Scientist: Our target is a Paenibacillus protein containing a phage integrase central domain. The site is a largely helical surface with acidic, basic and hydrophobic patches.

The target sequence: MASYTKIKANNKQGYKWICTLEGPPDPLTGKRKQIPRRGDTQKEAFARAQAVYDQLSRGINAKKNKSLLFEDVAEEWFRVYSKGKVKKRSIITRGVEIKNLNKHFAKRKISTITHRNFQECLYQLFEQGYSFNTISGFKTTANMIFKYAIKNKYILDNPTTDSIIPVKMLTVAEIENKDQLVEEKYLENPTDILYIRSTFLQECNNL

The starting antibody Fv: VH: QVQLQQSGAELVKPGASVKLSCKASGYIFTFRYMYWVKQRPGQGLEWIGEIYAGSGDTNFNEKFKSKATLTVDKSSSTAYMQLSSLTSEDSAVYYCTRGFSKGYWGQGTLVTVSA VL: DIQMTQSPASLSVSVGETVTITCRASENIDGSLAWYQQKQGKSPQLLVYAADSLADGVPSRFSGSGSGTQYSLKINSLQSEDFGSYYCQHYGSTPHTFGGGTKLEIK

Predicted starting complex, target first:
Amino acid sequence: MASYTKIKANNKQGYKWICTLEGPPDPLTGKRKQIPRRGDTQKEAFARAQAVYDQLSRGINAKKNKSLLFEDVAEEWFRVYSKGKVKKRSIITRGVEIKNLNKHFAKRKISTITHRNFQECLYQLFEQGYSFNTISGFKTTANMIFKYAIKNKYILDNPTTDSIIPVKMLTVAEIENKDQLVEEKYLENPTDILYIRSTFLQECNNL
Amino acid sequence: QVQLQQSGAELVKPGASVKLSCKASGYIFTFRYMYWVKQRPGQGLEWIGEIYAGSGDTNFNEKFKSKATLTVDKSSSTAYMQLSSLTSEDSAVYYCTRGFSKGYWGQGTLVTVSA
Amino acid sequence: DIQMTQSPASLSVSVGETVTITCRASENIDGSLAWYQQKQGKSPQLLVYAADSLADGVPSRFSGSGSGTQYSLKINSLQSEDFGSYYCQHYGSTPHTFGGGTKLEIK
């Protein structure tokens, strides 16, 4: 709670107030730091102390959330998603897309993944020959994970928002040679999809 | 509960190869990297390399690139490290670990290279 | 490769004291740093990741700090179970190099 003391000061009234608040508890230690702030009135001193208290509270929460890695949030989301009313085929698809997202982002703190980082990743997939549908699925699963992260206050902004999936403009010759389009790349082997479903869903259910 | 269960101690001759295993449970194996770490008796920790269980992609400490081969078997949630052309310098405890992300470590496998 | 310089190499201290161990990276690792404890004959255990995030189940007397190239592990009010070896590790790039270790011994 707030406490007040007067101190001598070189101002018109000859004194200032110190307001001392007990700060928010440290999430690791449980200890609370004292927050002394000065003001010409009790109200001013309190307002300054309260502003610092609010900053510390936001900083503590941000510090906890800043440590989360993309791979941790992706697995957390997937466990929630898999327990909902979703088809088994959708669960398999999201799992495959998470494996590929993790190649790019797993070790990153989720809070450090920018729109530019994500956009560059989409362009890299395009340059490697992946289809629009494959890249669209990658973006869809990323968007679900980042929306989950926003909902849980792990991040503030969704890096997938307004990102652009590049498209190839086909020439007349390429349109006439449609058989060449069978060289479409995939993010993951279909056999691996069946394996992921059998082992992964069991791990989710054991929690 | 996450567990990393490593294979038992190995006594091998110089020039041979050995394949160590690390069976994972309690988490989504294919969503995570597995790291391998060497520790000689009385010495510090050396990072050997990593494998992403979902893709099989690897990165190595250059010191171990020609010594170690990392693989995974997704169906059994098991990571493997093969050590080739063994010498006395390879006698050590070898750990598998999820490392810094969640801090789970296997119990270690002692490899002893002896004539 | 990023080199990790850990100091001191050993400490002799008493129960109840406060200990600080430091690691310096040869390049900026932007907080991608972990601390491990290893007791004799046991696997290492994660204490801190992301420079200052305490791993699950680790006592609150442990704390990590630092940024850029300079990092510290602090142990307040040392307990008898805290003696052993301590290692830092960066993971900002591959390889994920460990520090040389610090042996913490009873005085």

Colleague: Every structure and binding outcome here is computed, not measured. Numbering runs sequentially along each chain, and antibody residues are marked VH or VL.

Scientist: VH Arg32 forms salt bridges with target Glu71, Asp72 and Glu75. What does VH Arg32→Met do?

Colleague: Predicted binding is greatly reduced, and no reliable pose emerges. Neutral methionine probably cannot replace a positive charge against this acidic cluster.

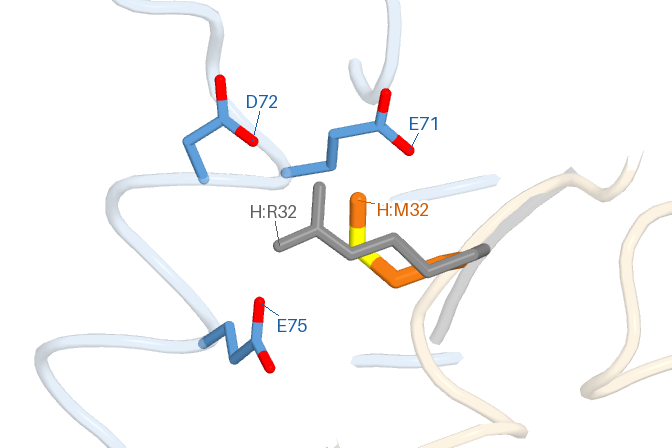
VH Arg32→Met beside target Glu71, Asp72 and Glu75, with the old side chain gray, the new orange and target residues blue. Each close-up shows one of several predicted models, with close polar atoms joined by dashes; the text goes by what most predictions agree on, which may be fewer bonds.

Scientist: And VH Ser55→Asp? The serine only grazes target Lys103.

Colleague: Predicted binding is improved, making this the baseline. Aspartate rests against Lys103 and forms a salt bridge, apparently outweighing a lost hydrogen bond between VH Tyr52 and target Asn102.

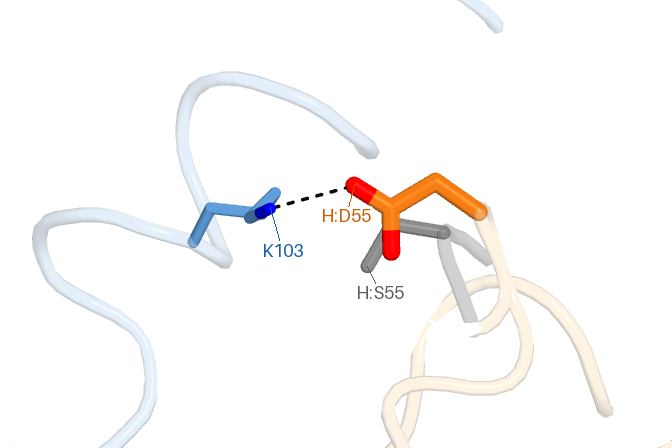
VH Ser55→Asp beside target Lys103.

Scientist: What about VH Ile28→Leu + VH Glu50→Lys? Isoleucine contacts target Glu75, Phe78, Phe200 and Glu203, while glutamate pairs with target Lys107.

Colleague: This candidate is predicted to diminish binding sharply and cannot be placed confidently. Charge repulsion is plausible, but the pair cannot tell us which change matters.

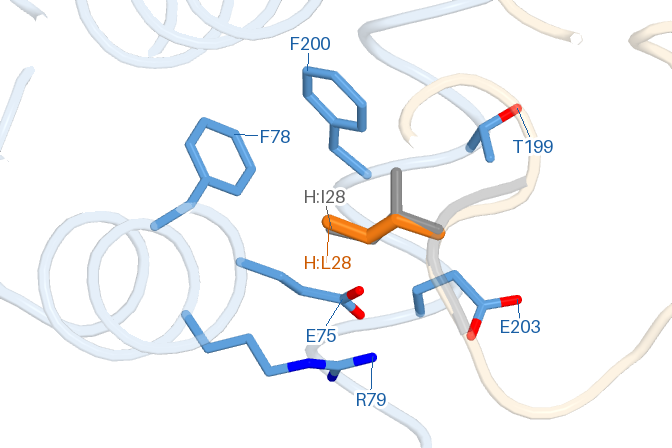
VH Ile28→Leu, overlaid on the earlier pose, with target Glu75, Phe78, Phe200 and Glu203.

Scientist: VL Gly31→Asp + VL Ser32→Asp replaces residues without steady target contacts. What happens?

Colleague: Predicted binding is improved, and both join the baseline. The pose shifts, with VL Asp31 pairing with target Lys66, VL Asp32 with target Lys109, and VH Lys102 with target Asp72. Better charge matching probably helps, though neither change is isolated.

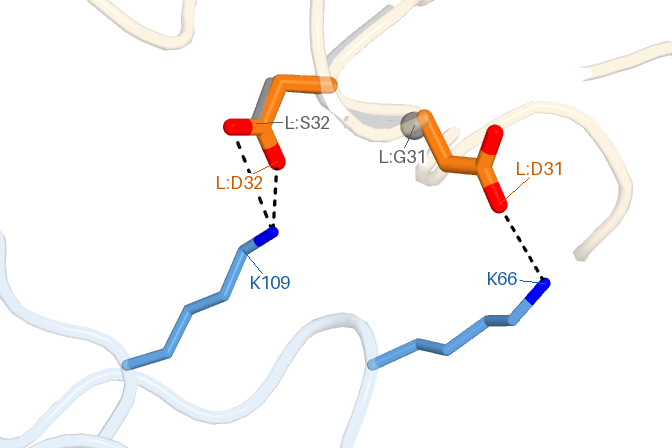
VL Gly31→Asp + VL Ser32→Asp near target Lys66 and Lys109, with the old binder overlaid on the new pose.

Scientist: Consider VH Phe31→Ser + VH Tyr52→Asn. Phenylalanine lies against target Glu75, Phe78, Gly95 and Ile98, and tyrosine against target Lys99, Asn102 and Lys103.

Colleague: Predicted binding is greatly reduced, leaving no dependable pose. Small polar side chains presumably cannot cover the surface those rings occupied.

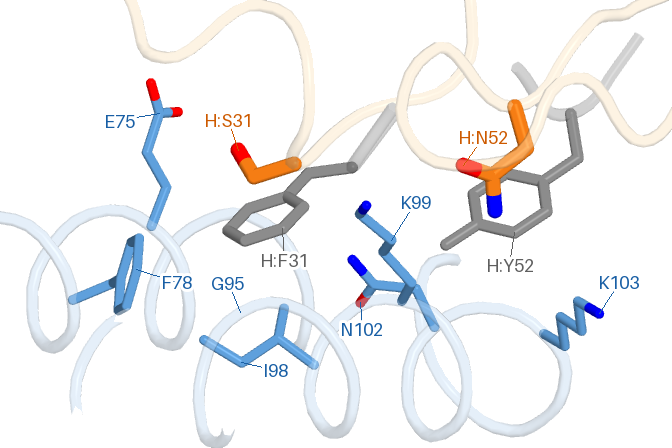
VH Phe31→Ser + VH Tyr52→Asn near target Phe78, Ile98, Lys99 and Asn102.

Scientist: And VH Ile28→Lys? Isoleucine touches target Phe78 and Glu75, and its backbone hydrogen-bonds to the latter.

Colleague: That is predicted to diminish binding severely, and the pose becomes uncertain. Despite nearby acids, this spot seems to suit isoleucine's compact, nonpolar shape.

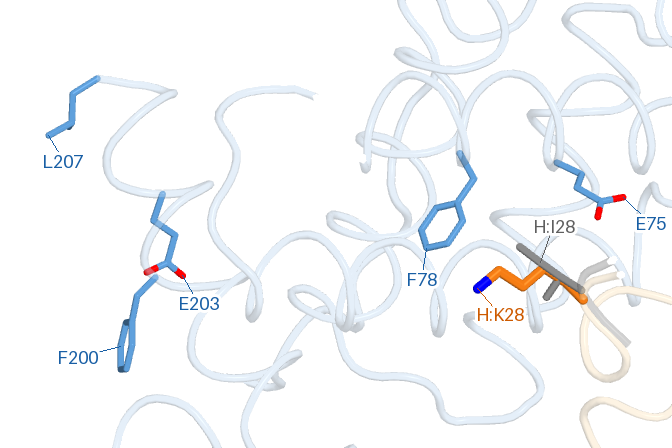
VH Ile28→Lys near target Glu75, Phe78, Phe200 and Glu203.

Scientist: What of VL Tyr49→Trp, where the framework tyrosine sits against target Ser67?

Colleague: Predicted binding is reduced. Tryptophan still touches Ser67, but the pose shifts and VL Ala50 loses contact with target Lys66. The larger ring may fit less comfortably.

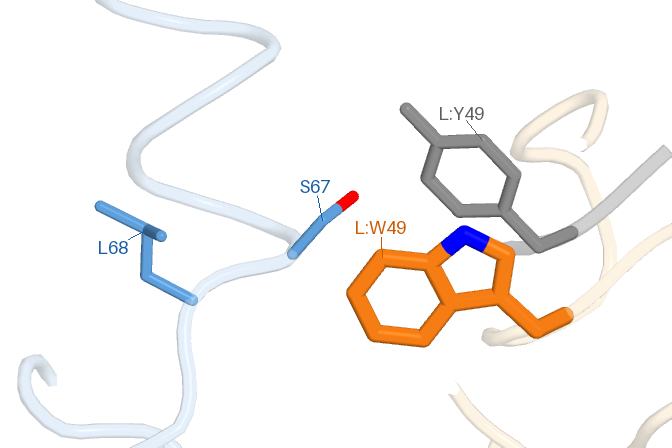
VL Tyr49→Trp beside target Ser67 and Leu68.

Scientist: What about VH Tyr52→Asn alone? Besides its packing, tyrosine hydrogen-bonds to the backbone of target Lys99.

Colleague: Predicted binding is greatly reduced. The pose moves and asparagine merely brushes target Lys103, probably being too short to preserve the packing or hydrogen bond.

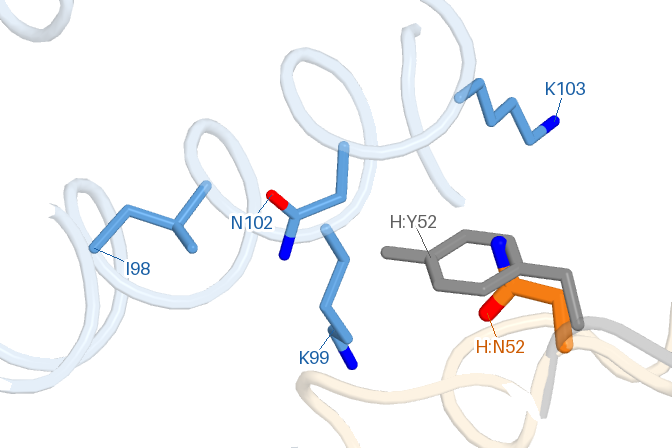
VH Tyr52→Asn near target Ile98, Lys99, Asn102 and Lys103.

Scientist: VH Tyr27 lightly touches target Glu75 and Arg79. How does VH Tyr27→Phe fare?

Colleague: It is predicted to diminish binding. Phenylalanine grazes the same residues plus target Glu203. Elsewhere, VH Lys102 loses its salt bridge while other polar contacts form, so the contacts offer no clear explanation.

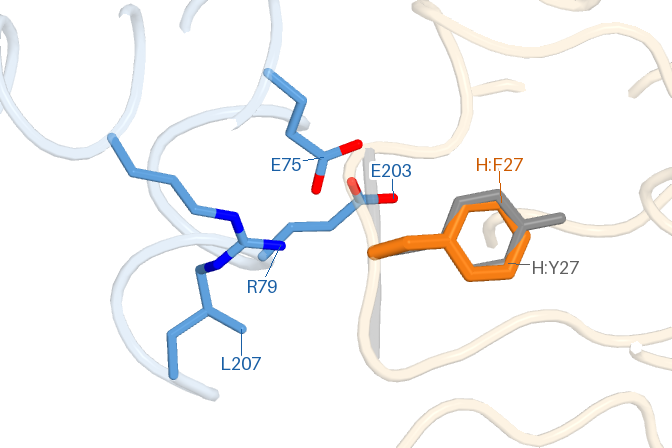
VH Tyr27→Phe near target Glu75, Arg79 and Glu203.

Scientist: And VH Glu50→Lys alone, at the salt bridge to target Lys107?

Colleague: Predicted binding is greatly reduced, with no trustworthy pose, probably because like charges now meet. This could account for the earlier paired result, without establishing that leucine is harmless.

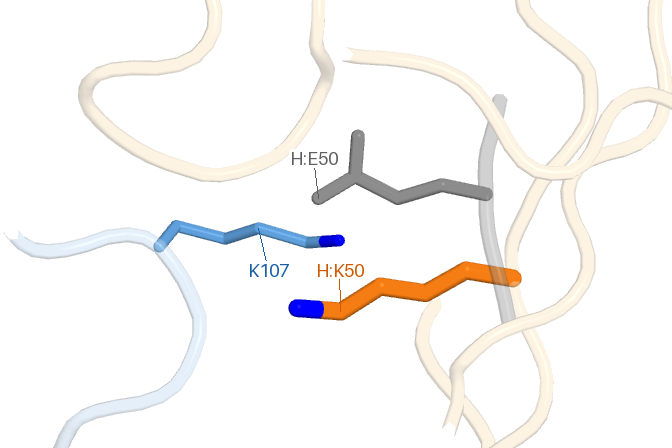
VH Glu50→Lys beside target Lys107.

Scientist: How about VL Ser53→Lys + VL His96→Tyr? Neither original residue consistently touches the target.

Colleague: Together they are predicted to boost binding and enter the baseline. Lysine lies against target Lys63 and Ser67, and tyrosine hydrogen-bonds to target Lys107. VH Lys102 gains a bridge to target Glu71, while VL Ala50 and VL Asp52 lose contact with target Lys66. The added contacts may explain the gain, but neither change earns individual credit.

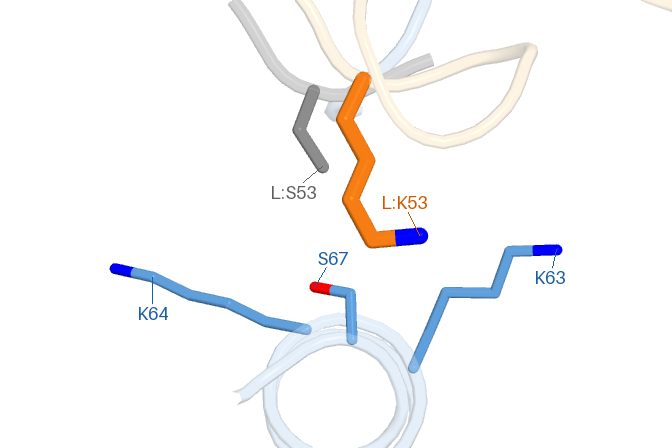
VL Ser53→Lys near target Lys63, Lys64 and Ser67.

Scientist: Take VH Gly26→Val + VH Lys102→Ile. Glycine skims target Arg79, and lysine bridges target Glu71 and Asp72.

Colleague: Predicted binding is sharply reduced. Valine's backbone hydrogen-bonds to Arg79, but isoleucine scarcely reaches Asp72. Losing the salt bridges is the likely cost, though valine could contribute.

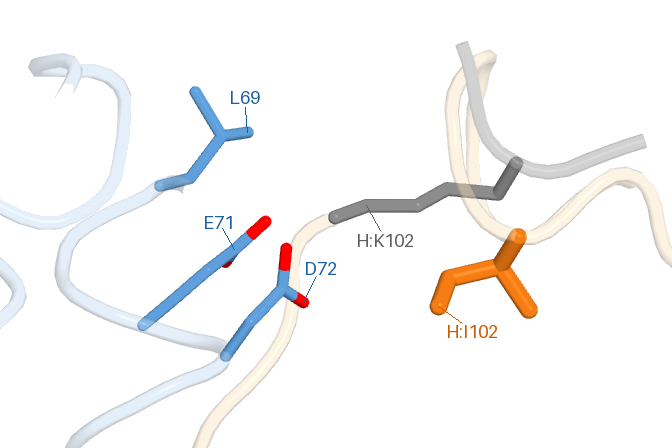
VH Lys102→Ile near target Leu69, Glu71 and Asp72.

Scientist: And VH Tyr52→Gln + VH Asp57→Trp? Tyrosine contacts target Lys99, Asn102 and Lys103, and aspartate pairs with Lys103.

Colleague: Predicted binding is reduced. Glutamine only brushes Asn102, tryptophan finds no steady partner, and VH Asp55 also loses its bridge to Lys103. Both lost packing and lost charge pairing may matter.

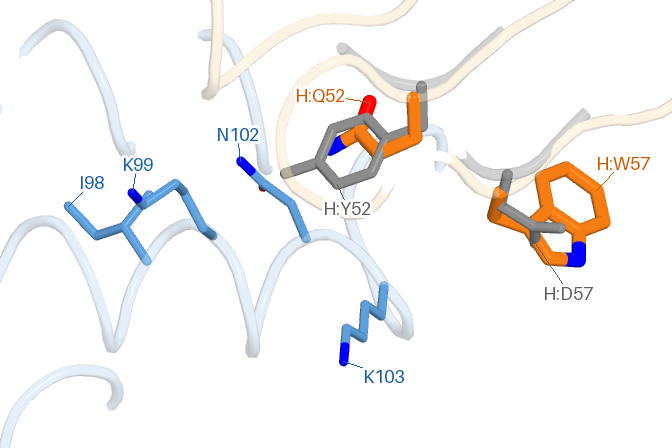
VH Tyr52→Gln + VH Asp57→Trp near target Lys99, Asn102 and Lys103.

Scientist: What about VH Ile28→Asp + VH Phe31→Ser? Both original residues rest on target Glu75 and Phe78.

Colleague: The pair is predicted to diminish binding greatly, without a settled pose. It probably sacrifices hydrophobic packing while placing an acid near Glu75.

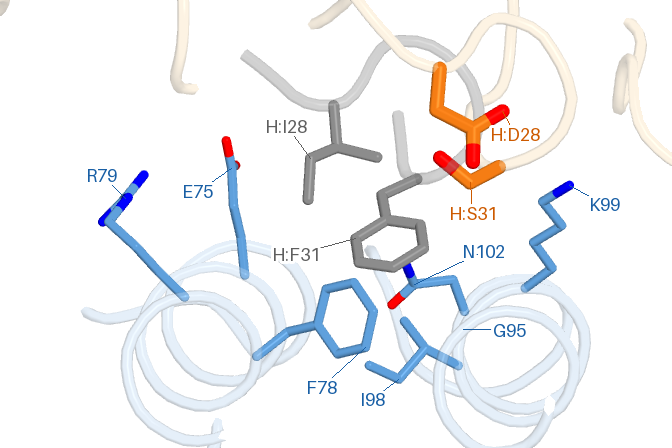
VH Ile28→Asp + VH Phe31→Ser near target Glu75, Phe78, Gly95 and Ile98.

Scientist: And VH Ile28→Leu + VH Tyr33→Leu? Isoleucine touches target Glu75, Phe78 and Glu203, while tyrosine lies against target Lys107.

Colleague: Predicted binding is greatly reduced, and no convincing pose remains. Both replacements are hydrophobic, suggesting that shape matters, though either could be responsible.

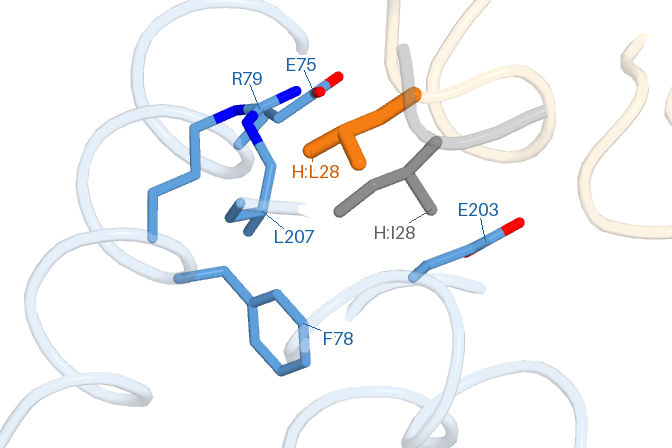
VH Ile28→Leu, overlaid on the earlier pose, with target Glu75, Phe78, Arg79 and Glu203.

Scientist: Which design is best overall?

Colleague: The one carrying VH Ser55→Asp + VL Gly31→Asp + VL Ser32→Asp + VL Ser53→Lys + VL His96→Tyr. Its predicted binding is greatly improved over the start, with a confidently modelled interface.

Its sequence: VH: QVQLQQSGAELVKPGASVKLSCKASGYIFTFRYMYWVKQRPGQGLEWIGEIYAGDGDTNFNEKFKSKATLTVDKSSSTAYMQLSSLTSEDSAVYYCTRGFSKGYWGQGTLVTVSA VL: DIQMTQSPASLSVSVGETVTITCRASENIDDDLAWYQQKQGKSPQLLVYAADKLADGVPSRFSGSGSGTQYSLKINSLQSEDFGSYYCQHYGSTPYTFGGGTKLEIK

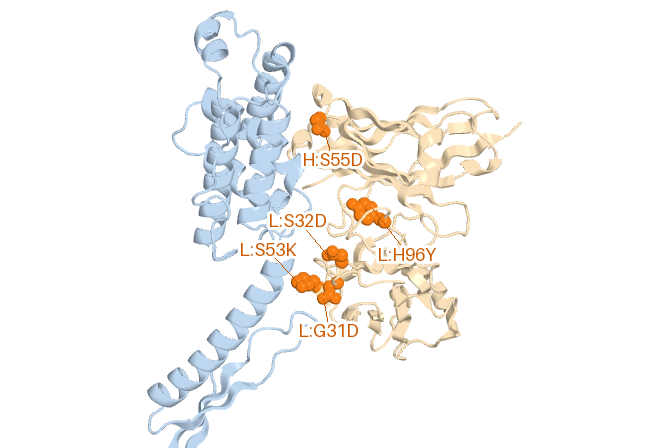
The final complex, with the target pale blue, the binder pale orange and side chains differing from the start as orange spheres.

Scientist: So what does this target want from a binder?

Colleague: The predictions favor shaped packing flanked by matched charges. VH Ile28 and VH Phe31 supply hydrophobic bulk around target Phe78, while VH Tyr52 provides a ring and a hydrogen bond at target Lys99. Positive VH Arg32 and VH Lys102 face the acids around target Glu71. Acidic VH Glu50 meets target Lys107, VH Asp55 and VH Asp57 meet target Lys103, and VL Asp32 meets target Lys109. VL Lys53 and VL Tyr96, favored as a pair, add packing and a hydrogen bond.

They argue against neutralizing or reversing those paired charges, replacing the contacting VH rings with smaller side chains, putting a charge at VH position 28, or enlarging VL Tyr49 to tryptophan.